The target is a CPCC family cysteine-rich protein from Negativicutes, and the binder is an antibody Fv, a heavy and a light variable domain.

Target sequence: MVENNEILVPCPCCGEGKVESGHQYDVCMVCHWEDDPLQFEHPDYKGGANQMSLNEAREAHKRGEKTK
Starting binder, heavy then light chain: VH: QVQLVQSGAEVKKPGASVKVSCKASGYTFTDGLIHWVRQAPGQRLEWMGDISPASGYTGYNQKFKGRVTITRDTSASTAYMELSSLRSEDTAVYYCARDDIVRIDSWGQGTLVTVSS VL: DIVMTQSPLSLPVTPGEPASISCRSRQSLLHSNGNNRLAWYLQKPGQSPQLLIYKGSNRFSGVPDRFSGSGSGTDFTLKISRVEAEDVGVYYCFQTFTGSRTFGGGTKLEIK

A model of the two together, with the target as the first chain:
Amino acid sequence: MVENNEILVPCPCCGEGKVESGHQYDVCMVCHWEDDPLQFEHPDYKGGANQMSLNEAREAHKRGEKTK
Amino acid sequence: QVQLVQSGAEVKKPGASVKVSCKASGYTFTDGLIHWVRQAPGQRLEWMGDISPASGYTGYNQKFKGRVTITRDTSASTAYMELSSLRSEDTAVYYCARDDIVRIDSWGQGTLVTVSS
Amino acid sequence: DIVMTQSPLSLPVTPGEPASISCRSRQSLLHSNGNNRLAWYLQKPGQSPQLLIYKGSNRFSGVPDRFSGSGSGTDFTLKISRVEAEDVGVYYCFQTFTGSRTFGGGTKLEIK
Repeated sequence: MVENNEILVPCPCCGEGKVESGHQYDVCMVCHWEDDPLQFEHPDYKGGANQMSLNEAREAHKRGEKTK
Repeated sequence: QVQLVQSGAEVKKPGASVKVSCKASGYTFTDGLIHWVRQAPGQRLEWMGDISPASGYTGYNQKFKGRVTITRDTSASTAYMELSSLRSEDTAVYYCARDDIVRIDSWGQGTLVTVSS
Repeated sequence: DIVMTQSPLSLPVTPGEPASISCRSRQSLLHSNGNNRLAWYLQKPGQSPQLLIYKGSNRFSGVPDRFSGSGSGTDFTLKISRVEAEDVGVYYCFQTFTGSRTFGGGTKLEIK
């Protein structure tokens, strides 16, 4: 087995933190967004791993508000 | 050289609250998550929740939701876990641990919290 | 929460012999990027847990090469090729696939 390399991409919510590529439930160290693949693919979808949609969370982060 | 140093052992009565501290050194405190894990005598490790020190945002194990509050003070490089409405089954060693995005690689020394009547 | 089941619960081993510990998850821990979100920890008597293996098979820095992790998806194995006295303690698997982390029940390794 080839040793896994950590491929990190910007958090879809805040862009400031990192998550692993693949968009599968990694938690951002900065904004604590949980990188739900359904919410990544459908950024207006609420009720995945996060209560907010990705677009709602992006806007909340820009305003300095909690993302959930 | 990462170090997580926790506050000392505590003895509490049922119904009280306890707040355990975890002071981090040897890395930039806002780089990573801090997890809280407990272990009752003779039992498995149990994840309680985590915090992003950068934002202060938290995630909790549903088992503890409503009783656990995780906070941090970035100027002191310190995370805190507060457990309220203590019961005898909350007697455990409480650990903090650092997550560098890929893995949890460093643990505090543990804090024994004893809940007895 | 993802239920994690370890076996055996207790594992007495003669020094110098191999040991094998099983961990099963109720759900696949295989991330779409190909990494298994499974770690192994050793808790020696009176000590905090220490990381041995992350992402199913990656040995953490400083961990002896007699420790190896294998498996994928729902079935994972930790192997110790030749057990030493310092290896005694409780071994835990730990899933990091979801935000709500869970540990296995532990496997106590003892020298007989």

The structures and the binding changes described here were all computed, by modelling each interface and scoring it, and nothing was measured.

The first mutant carried three heavy-chain changes: H:Leu33 to Met in CDR-H1, and H:Ser52 to Thr and H:Tyr57 to Arg in CDR-H2. (H: and L: mark the binder's heavy and light chains, each numbered straight through from its first residue; residues without a prefix are the target's.) The starting pose was too uncertain to say what the old residues touched. Scoring the three changes together suggested poorer binding to the target than the baseline, so the baseline stayed. The mutant's pose was no more trustworthy, so the contacts offer no reason.

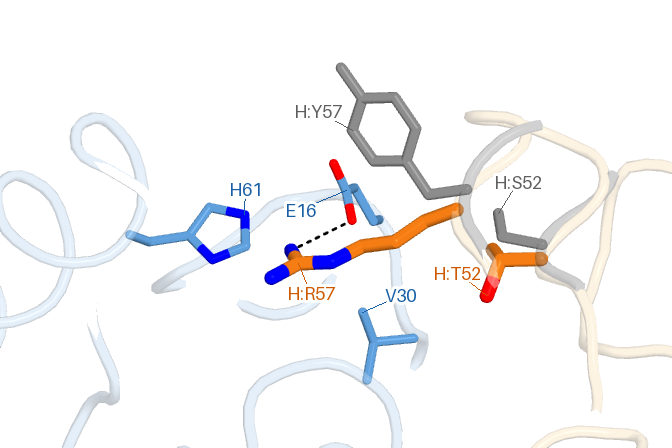
H:Tyr57 to Arg and H:Ser52 to Thr, with the old side chains in gray, the new ones in orange and the target's Glu16, Val30 and His61 in blue. These views use one predicted model apiece and draw its polar contacts as dashes; a bond that most other predictions lack is treated as absent in the text.

Next came H:Leu33 to Met alone, in CDR-H1, again with no dependable contacts for the old leucine. The target was predicted to associate less readily with this mutant than with the baseline, which was kept. Both side chains are hydrophobic, so polarity does not explain the drop, and the uncertain pose leaves the cause open.

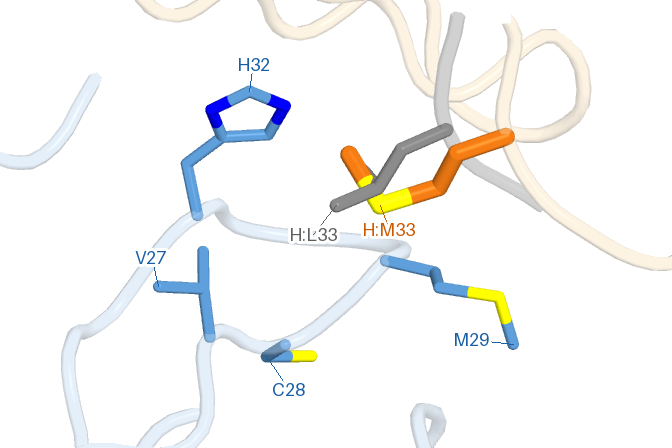
H:Leu33 to Met, drawn with the target's Val27, Cys28, Met29 and His32.

The following mutant moved to the light chain: L:Ser32 to Asp, in CDR-L1. What the serine touched could not be read reliably. The change was flagged as probably looser than the baseline, and it was dropped. This swap adds a negative charge, and the target is rich in acidic residues, so repulsion is a possible cause, though no trusted contact confirms it.

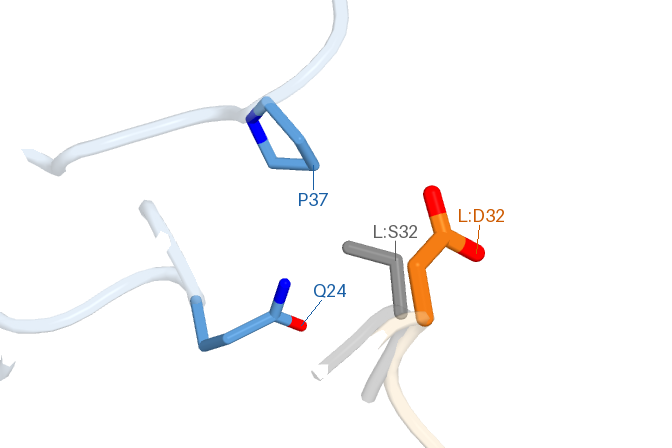
L:Ser32 to Asp, with the earlier binder laid onto the new pose, beside the target's Gln24 and Pro37.

Two changes of opposite charge were then combined: H:Gly59 to Glu in CDR-H2 and L:Asn33 to Lys in CDR-L1. Neither old residue had a contact that could be relied on. Scoring the pair suggested poorer binding to the target, and the baseline held. With the pose still unclear, neither change can be singled out.

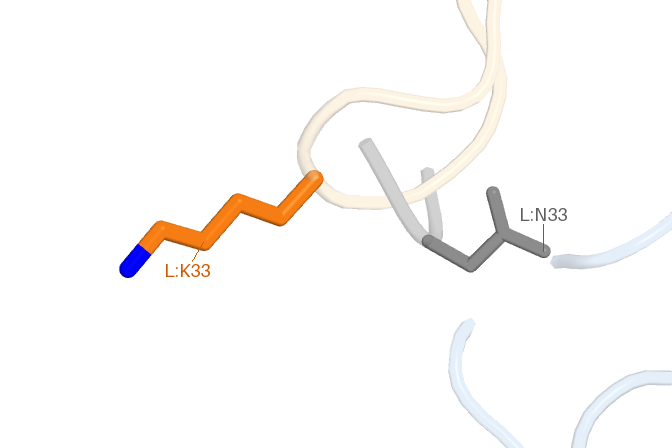
L:Asn33 to Lys, with the earlier binder laid onto the new pose; no target residue lies close enough to be drawn.

Another mutant joined H:Gly32 to Leu in CDR-H1 with H:Ser52 to Leu and H:Ser55 to Ala in CDR-H2. All three replace small residues, two of them with bulky hydrophobic ones, at sites whose contacts were unknown. The target was expected to associate less readily with this mutant than with the baseline, so none was carried forward. The model gave no reliable contacts to explain it.

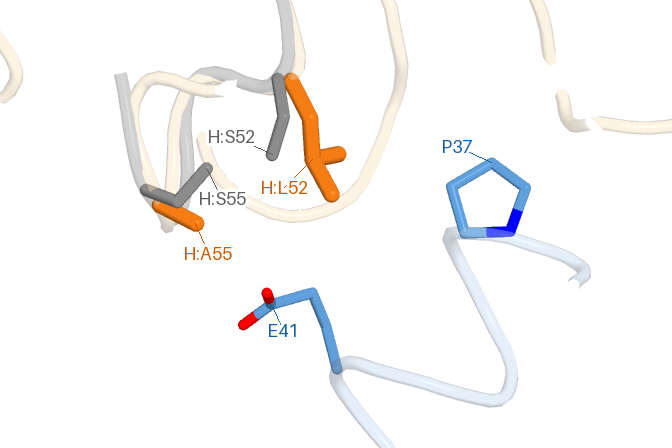
H:Ser52 to Leu and H:Ser55 to Ala, with the earlier binder laid onto the new pose, near the target's Pro37 and Glu41.

Then L:His31 to Arg was tried alone in CDR-L1, giving the loop a larger, firmly positive side chain. The histidine's own role was unresolved. The change was marked as probably looser than the baseline, and the histidine stayed. The arginine's placement was also unresolved, so the contacts do not say why.

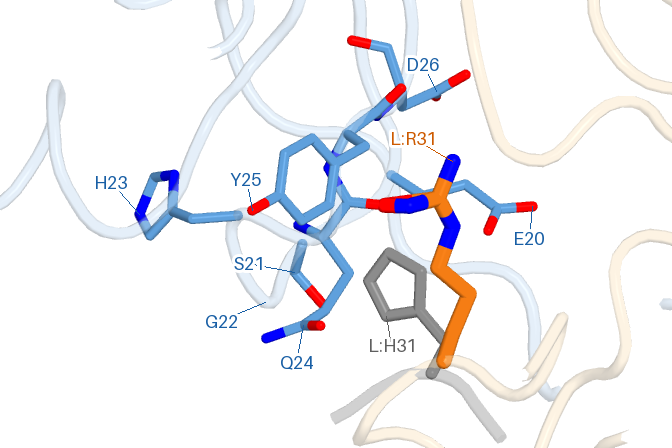
L:His31 to Arg, drawn with the target's Glu20, Ser21, Gly22, His23, Gln24, Tyr25 and Asp26.

Further along the same loop, L:Asn35 was changed to Ser, a smaller polar residue. The asparagine had no dependable contact. Scoring this single change suggested much better binding to the target, a large gain, so the mutant became the new baseline. L:Ser35 showed no lasting contact of its own, so the gain is not explained by anything it visibly touches.

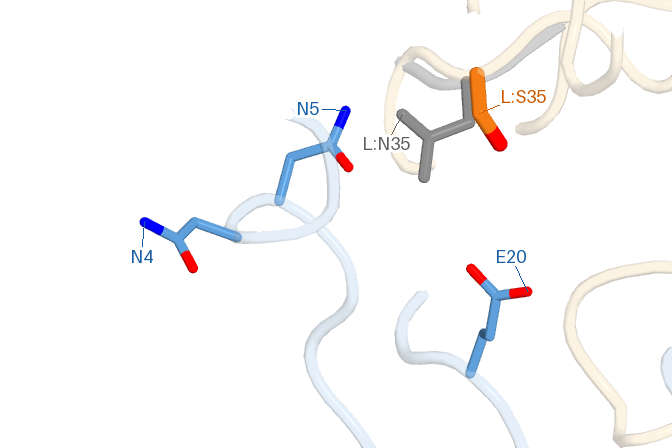
L:Asn35 to Ser, drawn with the target's Asn4, Asn5 and Glu20.

With clearer contacts to work from, the next mutant combined H:Asp31 to Asn, H:Ala54 to Glu and H:Tyr57 to Val. In the baseline, H:Asp31 lightly met Met29, and H:Ala54 lightly met Met29 and Val30. H:Tyr57 packed against Cys31, His32, Glu65 and Lys66, and hydrogen-bonded to the backbone of Glu65. The target was predicted to associate far less readily with this mutant than with the baseline, which stayed. No dependable contacts remained. A charged glutamate beside hydrophobic Met29 and Val30 may have contributed, but the three changes cannot be separated.

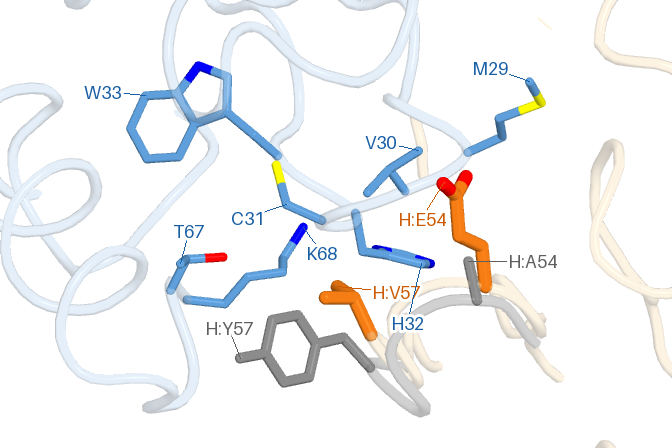
H:Tyr57 to Val and H:Ala54 to Glu, laid onto the earlier design's pose, with the target's Met29, Val30, Cys31, His32, Trp33, Thr67 and Lys68.

Next, H:Gly32 to Ser in CDR-H1 was paired with L:His31 to Asn in CDR-L1. H:Gly32 only grazed Met29. L:His31 packed against Gly22 and Gln24, and hydrogen-bonded to Asp26 and to the backbone of Gln24. The pair was flagged as probably tighter than the baseline, and both changes were kept. H:Ser32 still grazed Met29, while L:Asn31 now packed against Tyr25. Elsewhere, H:Ser52 exchanged hydrogen bonds to the backbones of Met29 and Val30 for one to that of Cys28, and packed against Met29 and Val30; L:Ser32 lost its hydrogen bond to the backbone of Gly22. This mixed tally does not explain the gain.

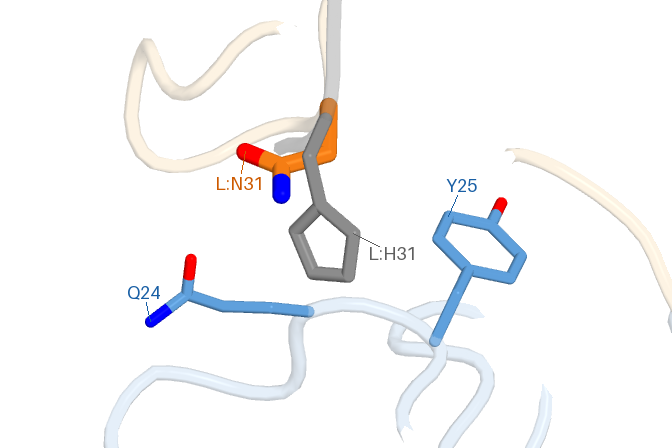
L:His31 to Asn, with the earlier binder laid onto the new pose, beside the target's Gln24 and Tyr25.

L:Arg37 to Asn came next, alone, at the far end of CDR-L1. The arginine formed salt bridges with Glu20 and Asp26, hydrogen-bonded to the backbone of Gln24 and packed against Gln24's side of the loop. Scoring the change suggested much poorer binding to the target, and the arginine was retained. The mutant's pose was unreliable. Asparagine carries no charge, so the loss of both salt bridges is the likely reason.

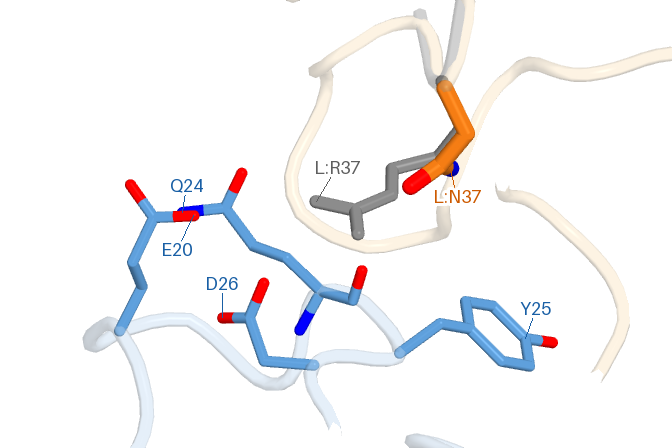
L:Arg37 to Asn, laid onto the earlier design's pose, with the target's Glu20, Gln24, Tyr25 and Asp26.

The next mutant paired H:Tyr57 to Ile with L:Ser35 to Asn, the latter undoing an earlier change. H:Tyr57 packed against Cys31, His32 and Lys66 and hydrogen-bonded to the backbone of Glu65; L:Ser35 now hydrogen-bonded to Gln24. The target was expected to associate far less readily with this mutant than with the baseline, so neither change was kept. The contacts could no longer be placed. The return to asparagine is a reasonable suspect, since leaving it had brought a large predicted gain, but the pair does not prove it.

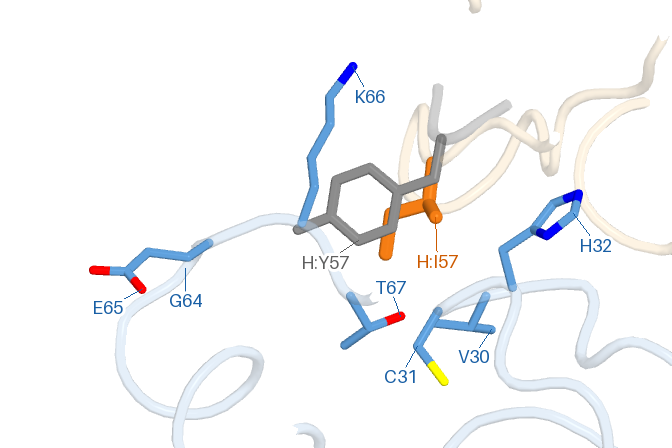
H:Tyr57 to Ile, drawn with the target's Val30, Cys31, His32, Gly64, Glu65, Lys66 and Thr67.

L:Arg37 was then changed to Tyr, again alone. The old residue's contacts were as before: salt bridges to Glu20 and Asp26, and a hydrogen bond and packing at Gln24. The change was flagged as probably much looser than the baseline, which remained in place. No reliable contacts survived. Tyrosine is large but neutral, so size probably could not make up for the missing positive charge.

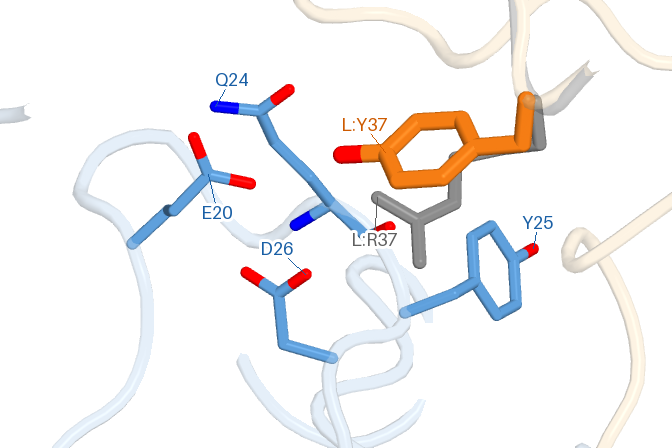
L:Arg37 to Tyr, laid onto the earlier design's pose, with the target's Glu20, Gln24, Tyr25 and Asp26.

Three heavy-chain changes followed: H:Asp31 to Thr, H:Ser52 to Ile and H:Ser55 to Val. H:Asp31 grazed Met29. H:Ser52 hydrogen-bonded to the backbone of Cys28 and packed against Met29, Val30 and His32, while H:Ser55 hydrogen-bonded to the backbone of Val30. Scoring the trio suggested much poorer binding to the target, and the baseline stood. The new pose was unclear. Isoleucine and valine side chains cannot hydrogen-bond, so losing both serine bonds probably hurt, though the changes were not tested apart.

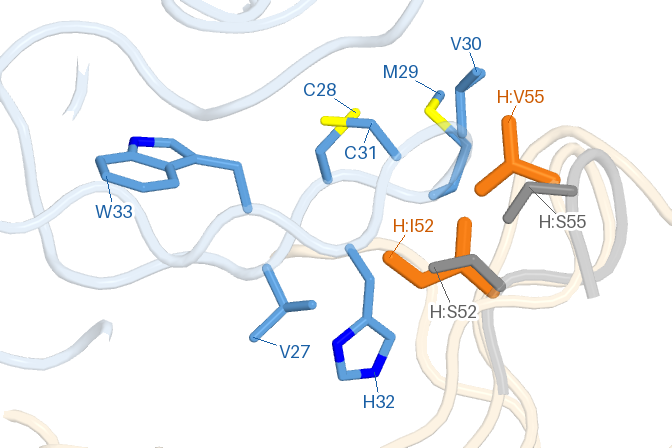
H:Ser52 to Ile and H:Ser55 to Val, laid onto the earlier design's pose, with the target's Val27, Cys28, Met29, Val30, Cys31, His32 and Trp33.

In CDR-H3, H:Ile101 was changed to Met alone. The isoleucine packed against Leu8, Val19, Asp26 and Met29. The target was predicted to associate far less readily with this mutant than with the baseline, so the isoleucine stayed. No trusted contacts replaced the old ones. Both residues are hydrophobic, so the difference may lie in shape: methionine is longer and unbranched.

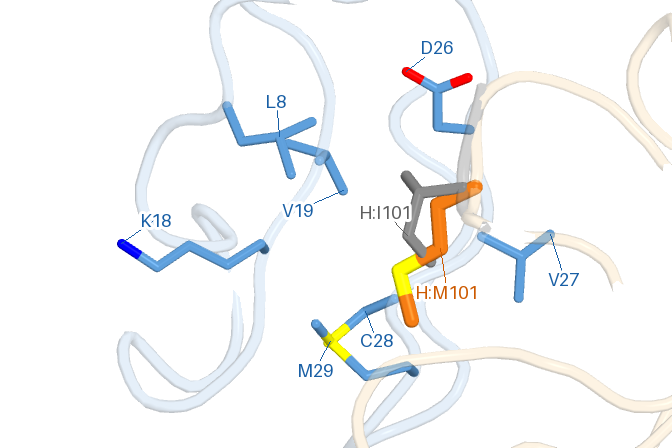
H:Ile101 to Met, laid onto the earlier design's pose, with the target's Leu8, Lys18, Val19, Asp26, Val27, Cys28 and Met29.

H:Tyr57 to Ile then returned, now with H:Asp99 to Asn in CDR-H3 and L:Thr98 to Gly in CDR-L3. H:Tyr57 had the packing and hydrogen bond already described, H:Asp99 had no lasting contact, and L:Thr98 lightly met Glu34. The trio was flagged as probably tighter than the baseline, and all three changes were carried forward. H:Ile57 kept the packing against Cys31, His32 and Lys66 but not the bond to Glu65. H:Asn99 still touched nothing steadily, and L:Gly98 lightly met Tyr25, Glu34 and Ala49. H:Ile101 gained packing on Lys18, and L:Asn31 a hydrogen bond to the backbone of His23. Against that, H:Ser52 lost packing on Val30, the backbone of H:Thr58 lost a hydrogen bond to Lys66, and L:Arg37 lost its salt bridge to Glu20. Retained hydrophobic packing at H:57 may have helped, but no single change earns the credit.

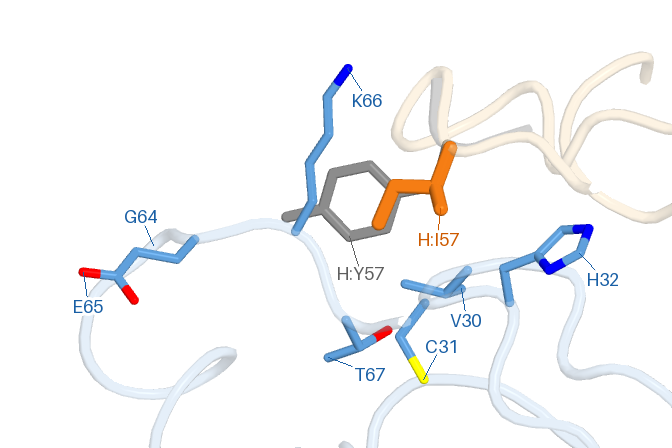
H:Tyr57 to Ile, drawn with the target's Val30, Cys31, His32, Gly64, Glu65, Lys66 and Thr67.

The next mutant combined H:Ile57 to Val, L:Asn31 to Gly and L:Tyr54 to Gly, the last in the light-chain framework. H:Ile57 packed against Cys31, His32 and Lys66. L:Asn31 packed against Tyr25 and hydrogen-bonded to the backbone of His23, and L:Tyr54 hydrogen-bonded to Glu6. Scoring the trio suggested poorer binding to the target, so the baseline stayed. H:Val57 lost Cys31, L:Gly31 only brushed Gln24, and L:Gly54 had no steady contact. L:Ser32 gained hydrogen bonds to Gln24 and the backbone of Gly22, and L:Lys55 packed against Glu6, but H:Ile101 lost packing on Asp26 and L:Ser35 its bond to Gln24. Glycine has no side chain to hydrogen-bond with, which may account for part of the drop.

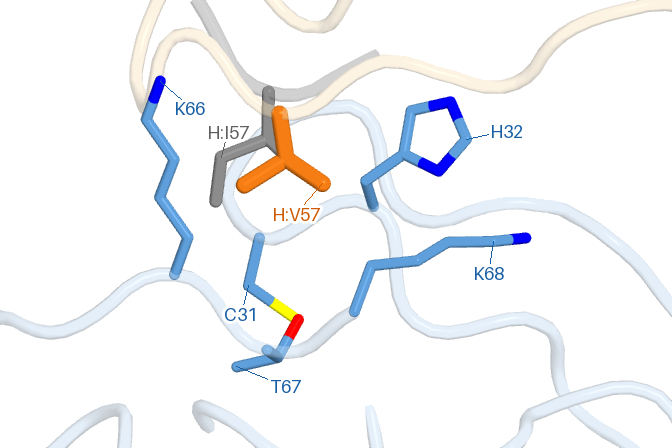
H:Ile57 to Val, drawn with the target's Cys31, His32, Lys66, Thr67 and Lys68.

The last mutant joined H:Ala54 to Glu, H:Gly59 to Lys and L:Arg37 to Tyr. H:Ala54 packed against Val30, and H:Gly59 lightly met His32 and Lys68. L:Arg37 held a salt bridge with Asp26, plus its hydrogen bond and packing at Gln24. The target was expected to associate far less readily with this mutant than with the baseline, which was left unchanged. Its contacts could not be trusted. Removing the arginine's charge is the likeliest cause, since that change alone had already been predicted to cost a great deal; the other two remain unresolved.

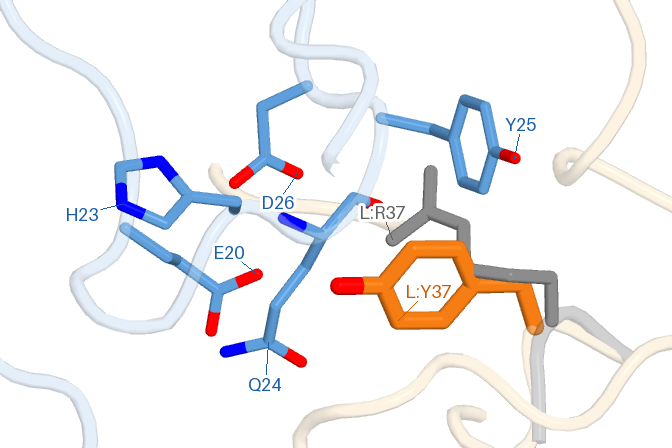
L:Arg37 to Tyr, laid onto the earlier design's pose, with the target's Glu20, His23, Gln24, Tyr25 and Asp26.

The best design overall was therefore the one that brought in H:Ile57, H:Asn99 and L:Gly98, on top of H:Ser32, L:Asn31 and L:Ser35. It was predicted to bind far better than the start, with moderate confidence in its interface.

Final binder, heavy then light chain: VH: QVQLVQSGAEVKKPGASVKVSCKASGYTFTDSLIHWVRQAPGQRLEWMGDISPASGITGYNQKFKGRVTITRDTSASTAYMELSSLRSEDTAVYYCARNDIVRIDSWGQGTLVTVSS VL: DIVMTQSPLSLPVTPGEPASISCRSRQSLLNSNGSNRLAWYLQKPGQSPQLLIYKGSNRFSGVPDRFSGSGSGTDFTLKISRVEAEDVGVYYCFQTFGGSRTFGGGTKLEIK

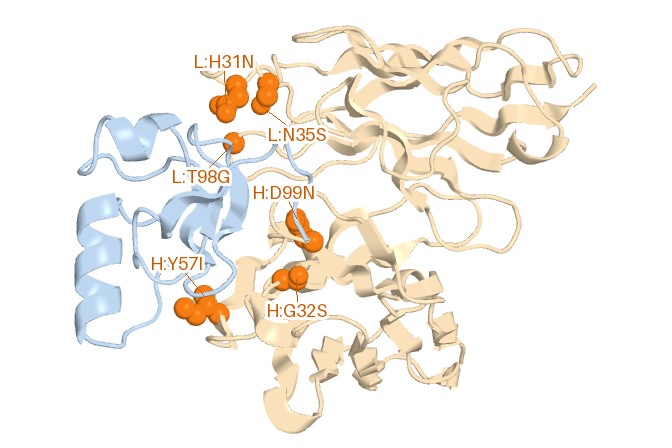
The whole final complex, target in pale blue and binder in pale orange, with the side chains that differ from the start shown as orange spheres.

What does this target want from a binder? The predictions favor a positive charge at L:37 most clearly. Arginine there pairs with Asp26, and both neutral replacements, each tested alone, were predicted to cost a great deal. They also favor isoleucine at H:101, packed among Leu8, Lys18, Val19, Asp26 and Met29; even methionine was a large predicted loss. At L:35 they favor small, polar serine over asparagine, with a large gain when it arrived alone.

Other lessons are softer. H:57 seems to suit isoleucine, packed against Cys31, His32 and Lys66, but it arrived in one winning group and one losing pair, while valine and arginine appeared only in losing groups. H:52 and H:55 appear to want serine, which reaches the backbone of Cys28 and Val30; every replacement lost, though always in company. H:33 favors leucine, packed on Val27 and Met29, over methionine. At L:31, asparagine came in with a winning pair, while arginine alone and glycine in a group did worse.

As for what to avoid, the predictions speak against neutralizing L:Arg37 and against aspartate at L:32. They also raise doubts about glutamate at H:54, beside Val30, which twice appeared in badly losing groups but was never tested alone. H:Arg103, L:Lys55 and L:Arg101 form modelled salt bridges with Glu6, Glu20 and Glu34. They were never varied, but they fit the same picture: basic side chains for the target's acidic residues, and compact hydrophobic ones for the patch around Met29.